The target is a CdiI immunity protein domain-containing protein from Actinomycetes.

Target sequence: MISEGLQDFLTSYCGADEDMAETRRIMQGEAGAYFAPWLKPELDAAIADQSVSPEQARYLMSRRFGNAEEVAEWLAGLRREWFG

Starting nanobody, numbered sequentially along the chain: QVQLQESGGGLVQAGGSLRLSCAGSGRTGDFPFMAWFRQAPGKEREFVSSIVSRSGRPVYRDSVKGRFTIARDNAANAVYLQMNSLKPEDTAVYYCAAYDSSESRDYWGQGTQVTVSS

Predicted starting complex, target first:
Amino acid sequence: MISEGLQDFLTSYCGADEDMAETRRIMQGEAGAYFAPWLKPELDAAIADQSVSPEQARYLMSRRFGNAEEVAEWLAGLRREWFG
Amino acid sequence: QVQLQESGGGLVQAGGSLRLSCAGSGRTGDFPFMAWFRQAPGKEREFVSSIVSRSGRPVYRDSVKGRFTIARDNAANAVYLQMNSLKPEDTAVYYCAAYDSSESRDYWGQGTQVTVSS
């Protein structure tokens, strides 16, 4: 189960109505460097464990996925884009 | 150019409360992201809480959720951090940050000291 902090982050920064290019710029900037010590391990665990279900992704972000593997692949793309 | 100024820090007993304020000056900009970070002596600066301006949705580190509340006053171009049930481990310099979308950069305040005695 993902932390409440990660749930809040996904809702606030990764929702379907959010500007994902702006989220990327924030995460790649100076403030993002201080997010990373907390956020990167959280994302890595969620990706590895496939712990965000399609239902959770729909609830938290208003995004539709076919299964948990697709959610994990999408998160992995973001993690790679933000943190390499 | 944007300037951020924190205020509201001080010395407080464990279990007490403080309210931090951060106000921007200079041009009226769109800050889609404002946040609080903190740095204890000898430690790395760490994320505490943030708020996305358009949605008003906050994010909290698990260690402060339920005790701290972030709020934004759009009219004052300010962000606040209400800190309740303070613990000695909350002792740190607290920094305000804001992302300015028009310049694609972050601005930081100079920090305000919070000291929680046992």

None of these binders has been made or assayed, so all structures and binding effects are computed predictions.

The first variant combines Ser50Thr in the binder's CDR2 with Ser101Lys and Asp106Lys in CDR3. Ser50 hydrogen-bonds to target Tyr13, Ser101 grazes target Glu22, and Asp106 hydrogen-bonds to the target backbone at Glu30 and Ala31. Scoring suggests much poorer binding, and the starting design is retained. No reliable pose emerges, so the loss cannot be traced to any one substitution.

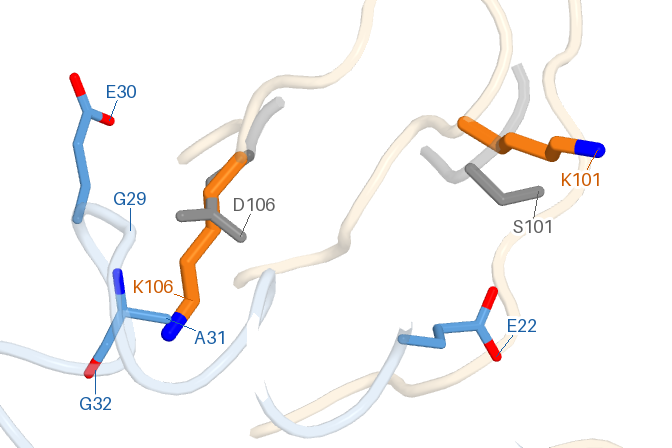
Asp106Lys and Ser101Lys, overlaid on the earlier pose near target Glu22, Glu30 and Ala31, with old side chains gray, new ones orange and target residues blue. In every panel, a dashed line is a polar contact in that particular model; a bond that most other predictions lack is treated as absent in the text.

Val52Tyr enlarges a CDR2 residue that rests against target Ser12 and Tyr13. The predicted verdict is a gain, and the substitution is kept. The tyrosine still meets Tyr13 but also reaches target Ile26 and Glu22, hydrogen-bonding to the latter, while binder Ser55 gains a hydrogen bond to Ser12. The larger side chain probably fills space that valine leaves open.

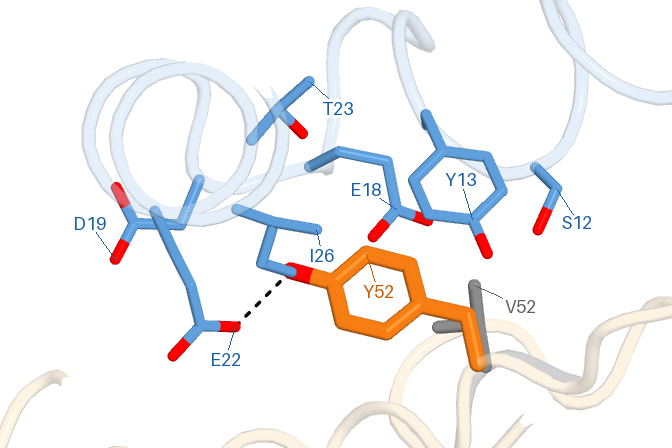
Val52Tyr with target Ser12, Tyr13, Glu22 and Ile26.

Arg54Ser and Arg57His replace two CDR2 arginines. Arg54 forms a salt bridge with target Glu22, and Arg57 lies against target Thr11 with a backbone hydrogen bond to Ser12. Predicted binding improves, and both substitutions are carried forward. Ser54 hydrogen-bonds to target Glu18, while His57 keeps the arginine's contacts, packs against Ser12 and adds a hydrogen bond to target Asp8. Compact polar residues may suit this surface better than long, flexible ones, although their separate contributions are unknown.

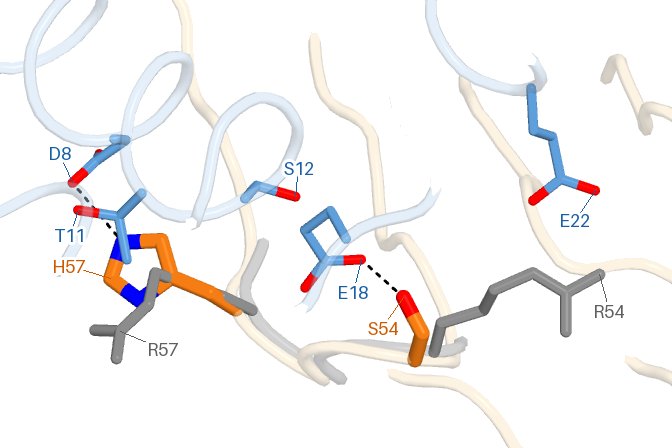
Arg57His and Arg54Ser with target Asp8, Thr11, Ser12, Glu18 and Glu22.

Tyr99Ser removes a CDR3 ring that contacts target Glu22 and Ile26 and hydrogen-bonds to Arg25. Against the best design so far, the variant ranks far lower for predicted binding and is dropped. Serine only brushes Ile26, and binder Arg61 loses contact with target Trp38. With the surrounding loops as they stand, nothing appears to compensate for the missing ring.

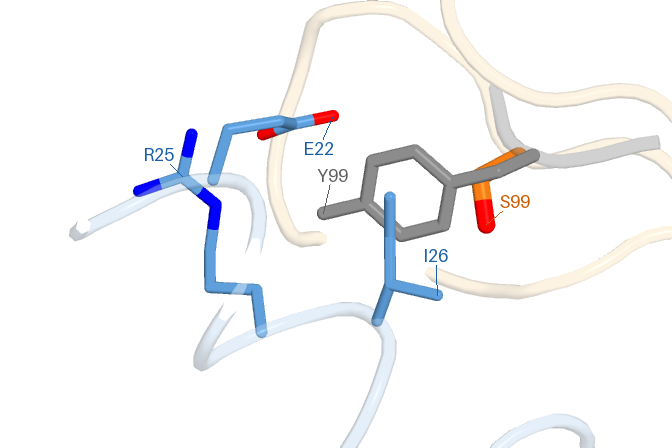
Tyr99Ser with target Glu22, Arg25 and Ile26.

Tyr52Leu is paired with Glu103Arg in CDR3. Tyr52 spans target Tyr13, Glu22 and Ile26, whereas Glu103 has no lasting contact. Scoring suggests essentially unchanged binding, and neither substitution is adopted. Leu52 touches only Tyr13, Arg103 remains uninvolved, and binder Tyr99 loses its contacts with target Glu22 and Arg25. Hydrophobic packing against Tyr13 may therefore be much of what position 52 supplies.

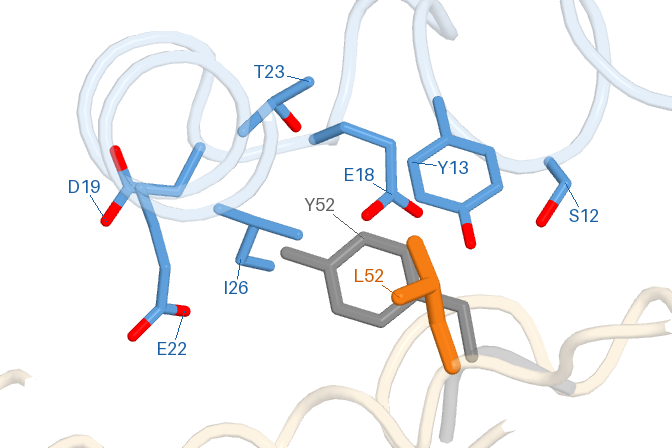
Tyr52Leu with target Tyr13, Glu22 and Ile26.

The next variant carries Pro58Arg, Tyr99Leu and Asp106Asn. Pro58, in CDR2, lies at the edge of target Asp8, Tyr99 contacts target Glu22, Arg25 and Ile26, and Asp106 bonds to the target backbone. The computed verdict is a large loss, and the variant is set aside. Its placement is too uncertain to show whether the lost proline, ring or negative charge is responsible.

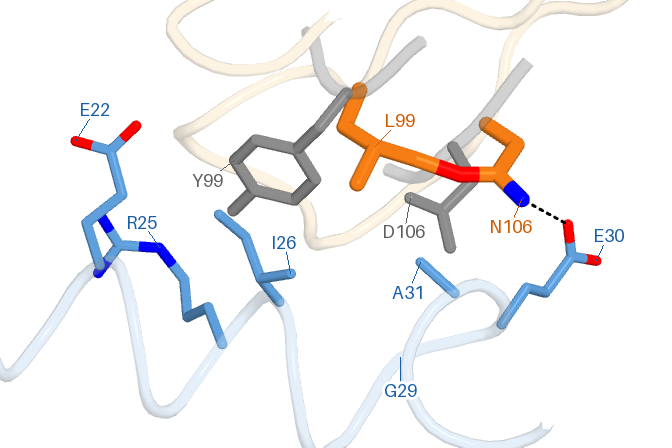
Tyr99Leu and Asp106Asn with target Glu22, Arg25, Ile26, Glu30 and Ala31.

Phe33Ile in CDR1 accompanies Ser104Thr in CDR3. Phe33 sits among target Tyr13, Ile26, Ala31 and Phe35, while Ser104 just reaches target Arg25. Predicted binding deteriorates sharply, and the pair is discarded. No dependable complex is obtained. Phe33Ile is the likelier cause, since a branched aliphatic side chain may not cover this hydrophobic patch as a flat ring does, but it is not tested alone.

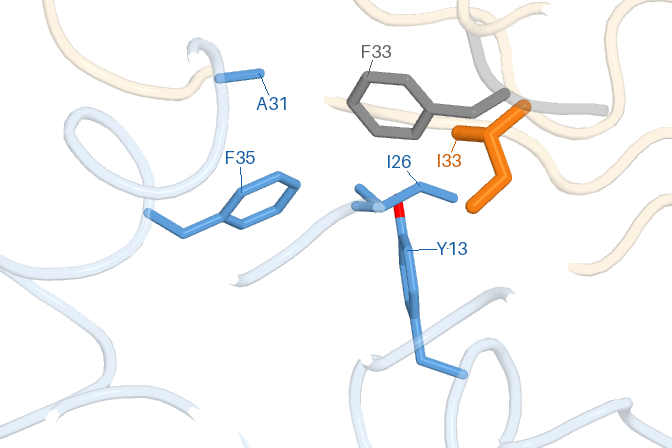
Phe33Ile with target Tyr13, Ile26, Ala31 and Phe35.

Pro32Gly in CDR1 is combined with Ser102Asp and Ser104Arg in CDR3. Pro32 rests on target Glu22, Ser102 makes no persistent contact, and Ser104 skims target Arg25. The variant ranks higher for predicted binding and becomes the best design so far. Gly32 scarcely meets Glu22, Asp102 stays off the interface, and Arg104 lies against Arg25 despite their like charges. Binder Ser101 gains a hydrogen bond to Glu22, but Phe33 loses contact with target Tyr13 and Phe35. These mixed changes do not readily explain the gain.

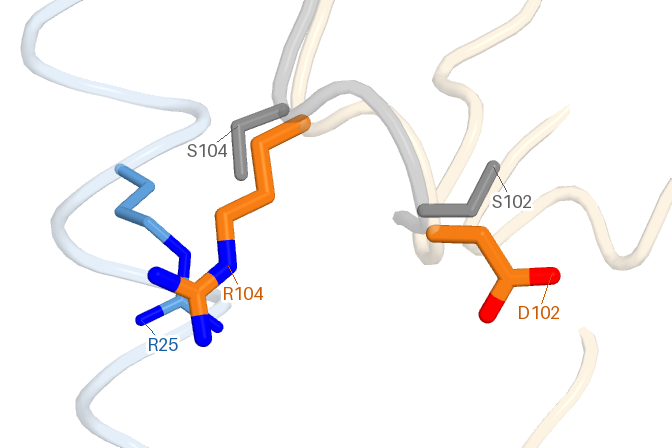
Ser104Arg and Ser102Asp with target Arg25.

Tyr52Arg, Ser55Gly and Asp106Lys are introduced together. Tyr52 contacts target Tyr13, Glu22 and Ile26, Ser55 now only grazes target Ser12 and Glu18, and Asp106 bonds to the target backbone close to the acidic Glu30. Scoring suggests far weaker binding, so none is kept. The binder finds no convincing pose. Added positive charge might seem suited to these glutamates, but any benefit is apparently outweighed.

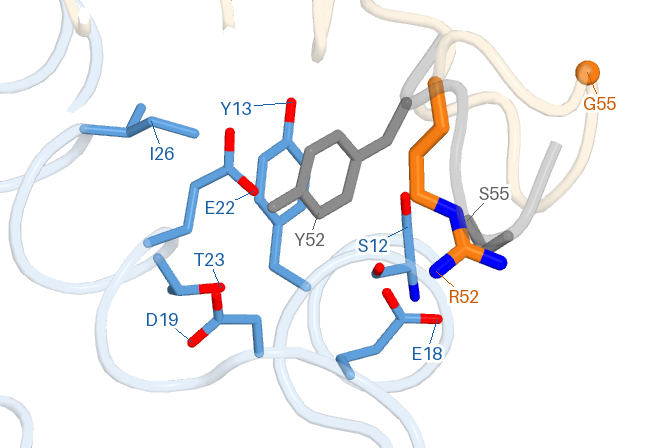
Tyr52Arg and Ser55Gly, overlaid on the earlier pose near target Ser12, Tyr13, Glu18 and Glu22.

Another variant combines Tyr52Lys, Tyr99Glu and Arg104Ser. Both tyrosines touch target Glu22 and Ile26, Tyr52 also meets Tyr13, and Arg104 lies against target Arg25. The predicted verdict is neutral, leaving the best design so far in place. Lys52 keeps the Tyr13 contact and forms salt bridges with target Glu18 and Glu22. However, Glu99 brings a like charge near Glu22, Ser104 hardly reaches Arg25, and binder Ser101 loses its hydrogen bond. Favorable and unfavorable changes may roughly cancel.

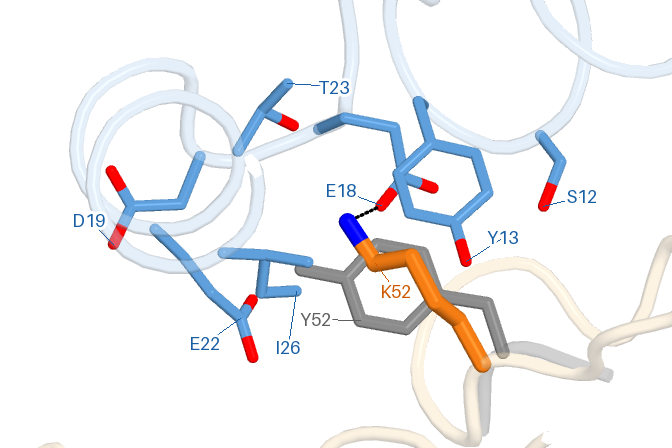
Tyr52Lys with target Tyr13, Glu18, Glu22 and Ile26.

His57Tyr, Tyr99Trp and Asp106Trp each introduce a larger aromatic side chain. His57 fits against target Asp8, Thr11 and Ser12, Tyr99 against Glu22 and Ile26, and Asp106 against the backbone of Glu30 and Ala31. Modelled binding deteriorates greatly, and the variant is rejected. Crowding or lost hydrogen bonds could be responsible, but there is no trustworthy pose to inspect.

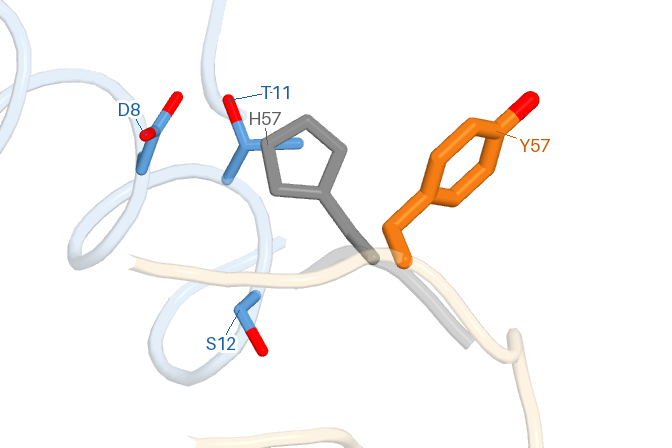
His57Tyr, overlaid on the earlier pose near target Asp8, Thr11 and Ser12.

Ser50Ile alters only the serine that hydrogen-bonds to target Tyr13. Compared with the best design so far, it ranks far lower for predicted binding, and serine stays. The complex can no longer be modelled with confidence. Isoleucine lacks the hydroxyl and adds branched bulk, so the site probably needs a small polar residue. The earlier loss with threonine, though confounded, hints that size matters even when the hydroxyl remains.

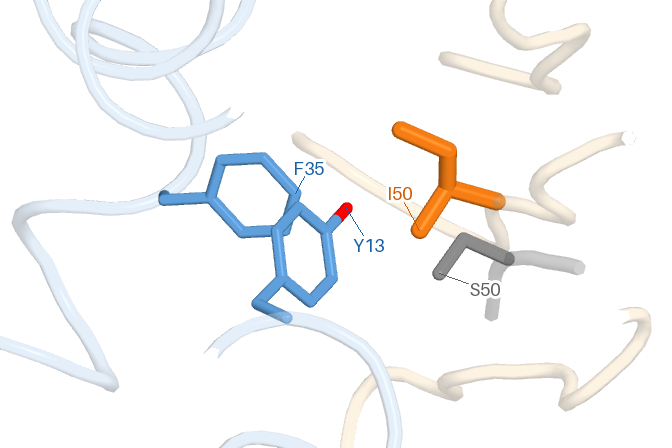
Ser50Ile with target Tyr13 and Phe35.

Met34Ile in CDR1 is tried with Tyr52Val and Ser55Thr. Met34 has no regular target contact, Tyr52 bridges target Tyr13, Glu22 and Ile26, and Ser55 lightly touches target Ser12 and Glu18. Scoring suggests much poorer binding, and the variant is not pursued. Val52 retreats to Ser12 and Tyr13, Thr55 only skims Glu18, and Ile34 remains out of contact, while binder Phe33 loses target Ala31. Undoing the earlier gain at position 52 plausibly accounts for part of the loss.

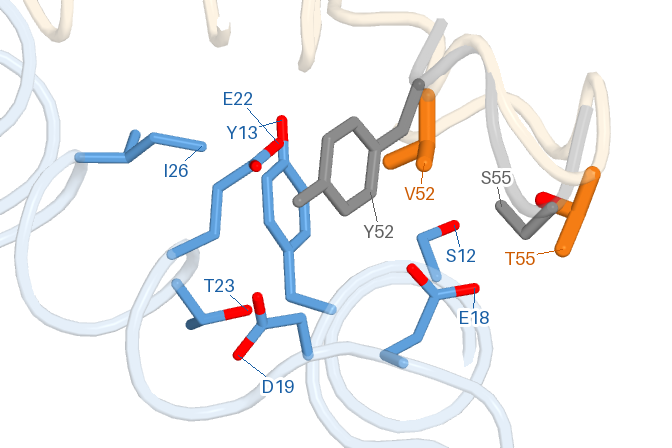
Tyr52Val and Ser55Thr with target Ser12, Tyr13, Glu18, Glu22 and Ile26.

Ser50Gln, Ser54Gln and Arg104Met follow. The serines hydrogen-bond to target Tyr13 and Glu18, respectively, and Arg104 adjoins target Arg25. The computed verdict is a heavy loss, and all three are dropped. No well-defined complex results. Glutamine can form hydrogen bonds but may be too long for position 50, in keeping with the other replacements there.

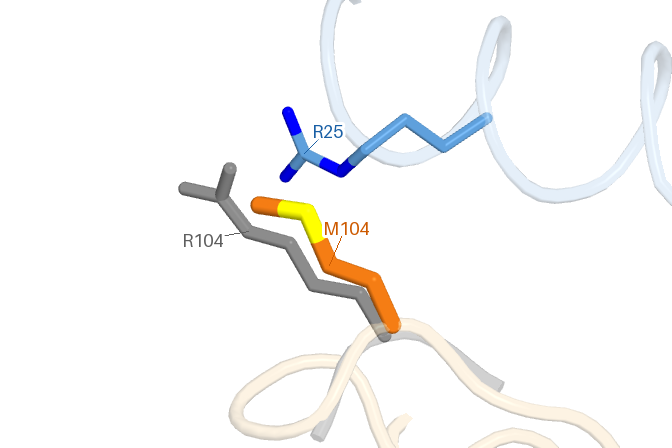
Arg104Met, overlaid on the earlier pose near target Arg25.

Tyr52Thr, Tyr99His and Asp106Asn replace both tyrosines over target Glu22 and Ile26, along with the aspartate at the target backbone. Predicted binding falls steeply, and the best design so far stands. The pose is again unresolved. Every variant that replaces Asp106 has behaved this way, which casts suspicion on that change without isolating it.

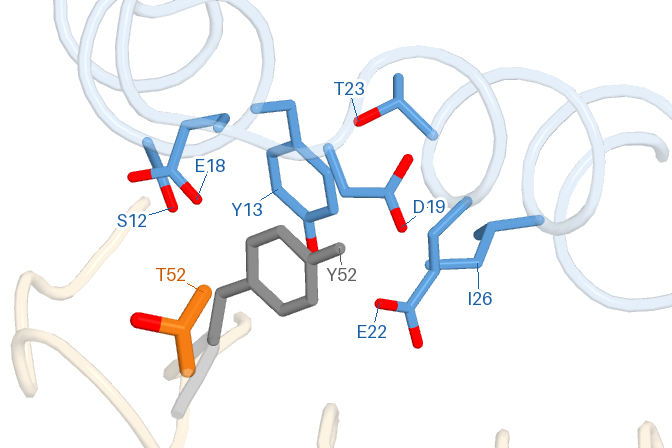
Tyr52Thr, overlaid on the earlier pose near target Tyr13, Glu22 and Ile26.

Tyr52Leu, Tyr99Gly and Arg104His also remove both rings from target Glu22 and Ile26, and replace the arginine beside target Arg25. This variant ranks above the best design so far for predicted binding, and all three substitutions are adopted. Leu52 packs against target Tyr13, while Gly99 and His104 make only glancing contact with Arg25. Binder Phe33 regains target Tyr13 and Phe35, and Ser55 settles against Ser12. Better seating of Phe33 and relief of charge repulsion may explain the gain, though no single substitution can be credited. Tyr99 thus appears dispensable here, unlike in the setting where Tyr99Ser was tried.

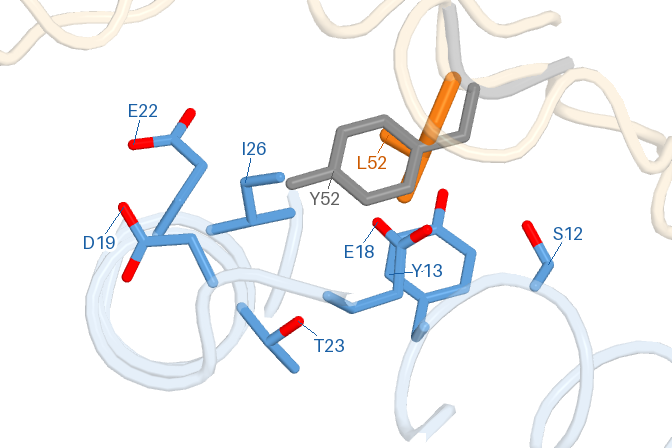
Tyr52Leu with target Tyr13, Glu22 and Ile26.

Leu52Thr changes only the leucine lying against target Tyr13. Scoring suggests poorer binding, and leucine is retained. Threonine still touches Tyr13, but binder Ser55 loses its backbone hydrogen bond to target Glu18. A shorter, more polar side chain probably covers the ring less well and may support the loop less effectively.

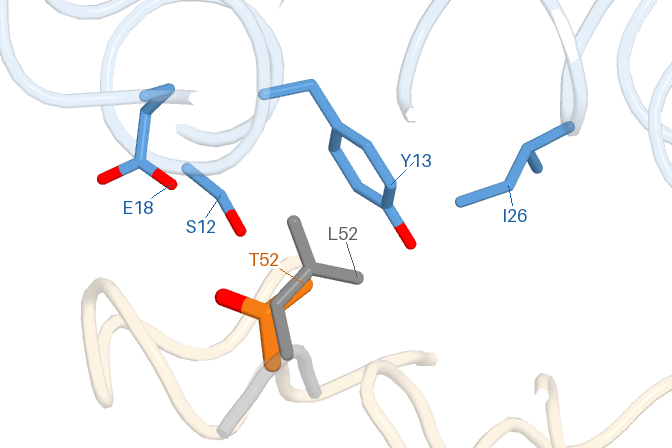
Leu52Thr with target Ser12, Tyr13, Glu18 and Ile26.

Ser55Arg and Val59Lys in CDR2 are joined by Ser101Thr. Ser55 now hydrogen-bonds to target Ser12 and Glu18, Val59 nestles against target Asp8, Phe9 and Tyr13, and Ser101 touches target Glu22. The predicted verdict is a large loss, and the variant is discarded. No credible pose is found. Long, charged side chains may disrupt the close fit at positions 55 and 59, although their effects are not separated.

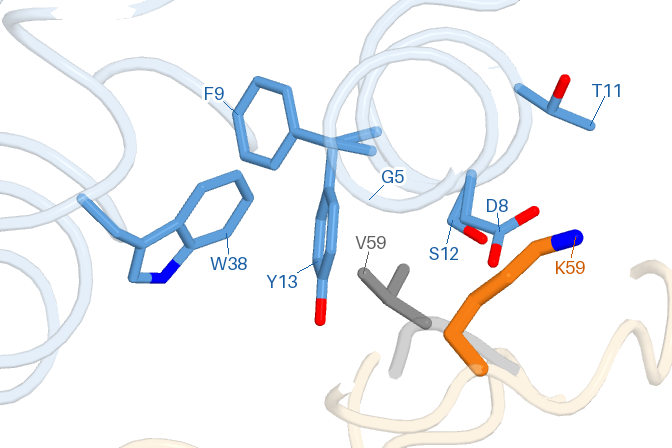
Val59Lys with target Asp8, Phe9, Tyr13 and Trp38.

The best design overall carries Pro32Gly, Val52Leu, Arg54Ser, Arg57His, Tyr99Gly, Ser102Asp and Ser104His. Its interface is modelled with confidence, and it is predicted to bind far better than the starting nanobody.

Final sequence: QVQLQESGGGLVQAGGSLRLSCAGSGRTGDFGFMAWFRQAPGKEREFVSSILSSSGHPVYRDSVKGRFTIARDNAANAVYLQMNSLKPEDTAVYYCAAGDSDEHRDYWGQGTQVTVSS

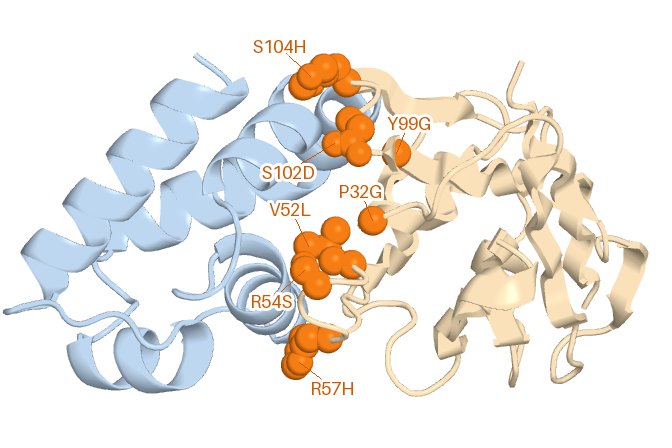
The final complex, with the target pale blue, the binder pale orange and side chains that differ from the start as orange spheres.

The predictions favor a binder that covers the target's hydrophobic helical surface. Binder Phe33 meets target Tyr13, Ile26, Ala31 and Phe35, and Val59 lies against Phe9 and Tyr13. The framework residues Phe37, Arg45, Phe47, Arg61 and Trp108, none of which was varied, extend the contact across target Tyr34, Phe35 and Trp38. Beside Tyr13, the models favor a small hydroxyl-bearing serine at binder position 50 and a substantial side chain at position 52, where leucine or tyrosine fares better than the short, branched threonine or valine.

Around this core, the predictions favor compact polar residues: binder Ser54, Ser55 and His57 hydrogen-bond to target Glu18, Ser12 and Asp8. They also favor keeping binder Asp106, which forms a salt bridge with target Arg25 in the final model, while the needs of position 99 seem to depend on its neighbors. Extra bulk at position 50 is the clearest thing to avoid. Replacing Phe33 or Asp106, or placing long basic residues at positions 55 and 59, also looks unfavorable, though that evidence comes only from combined substitutions.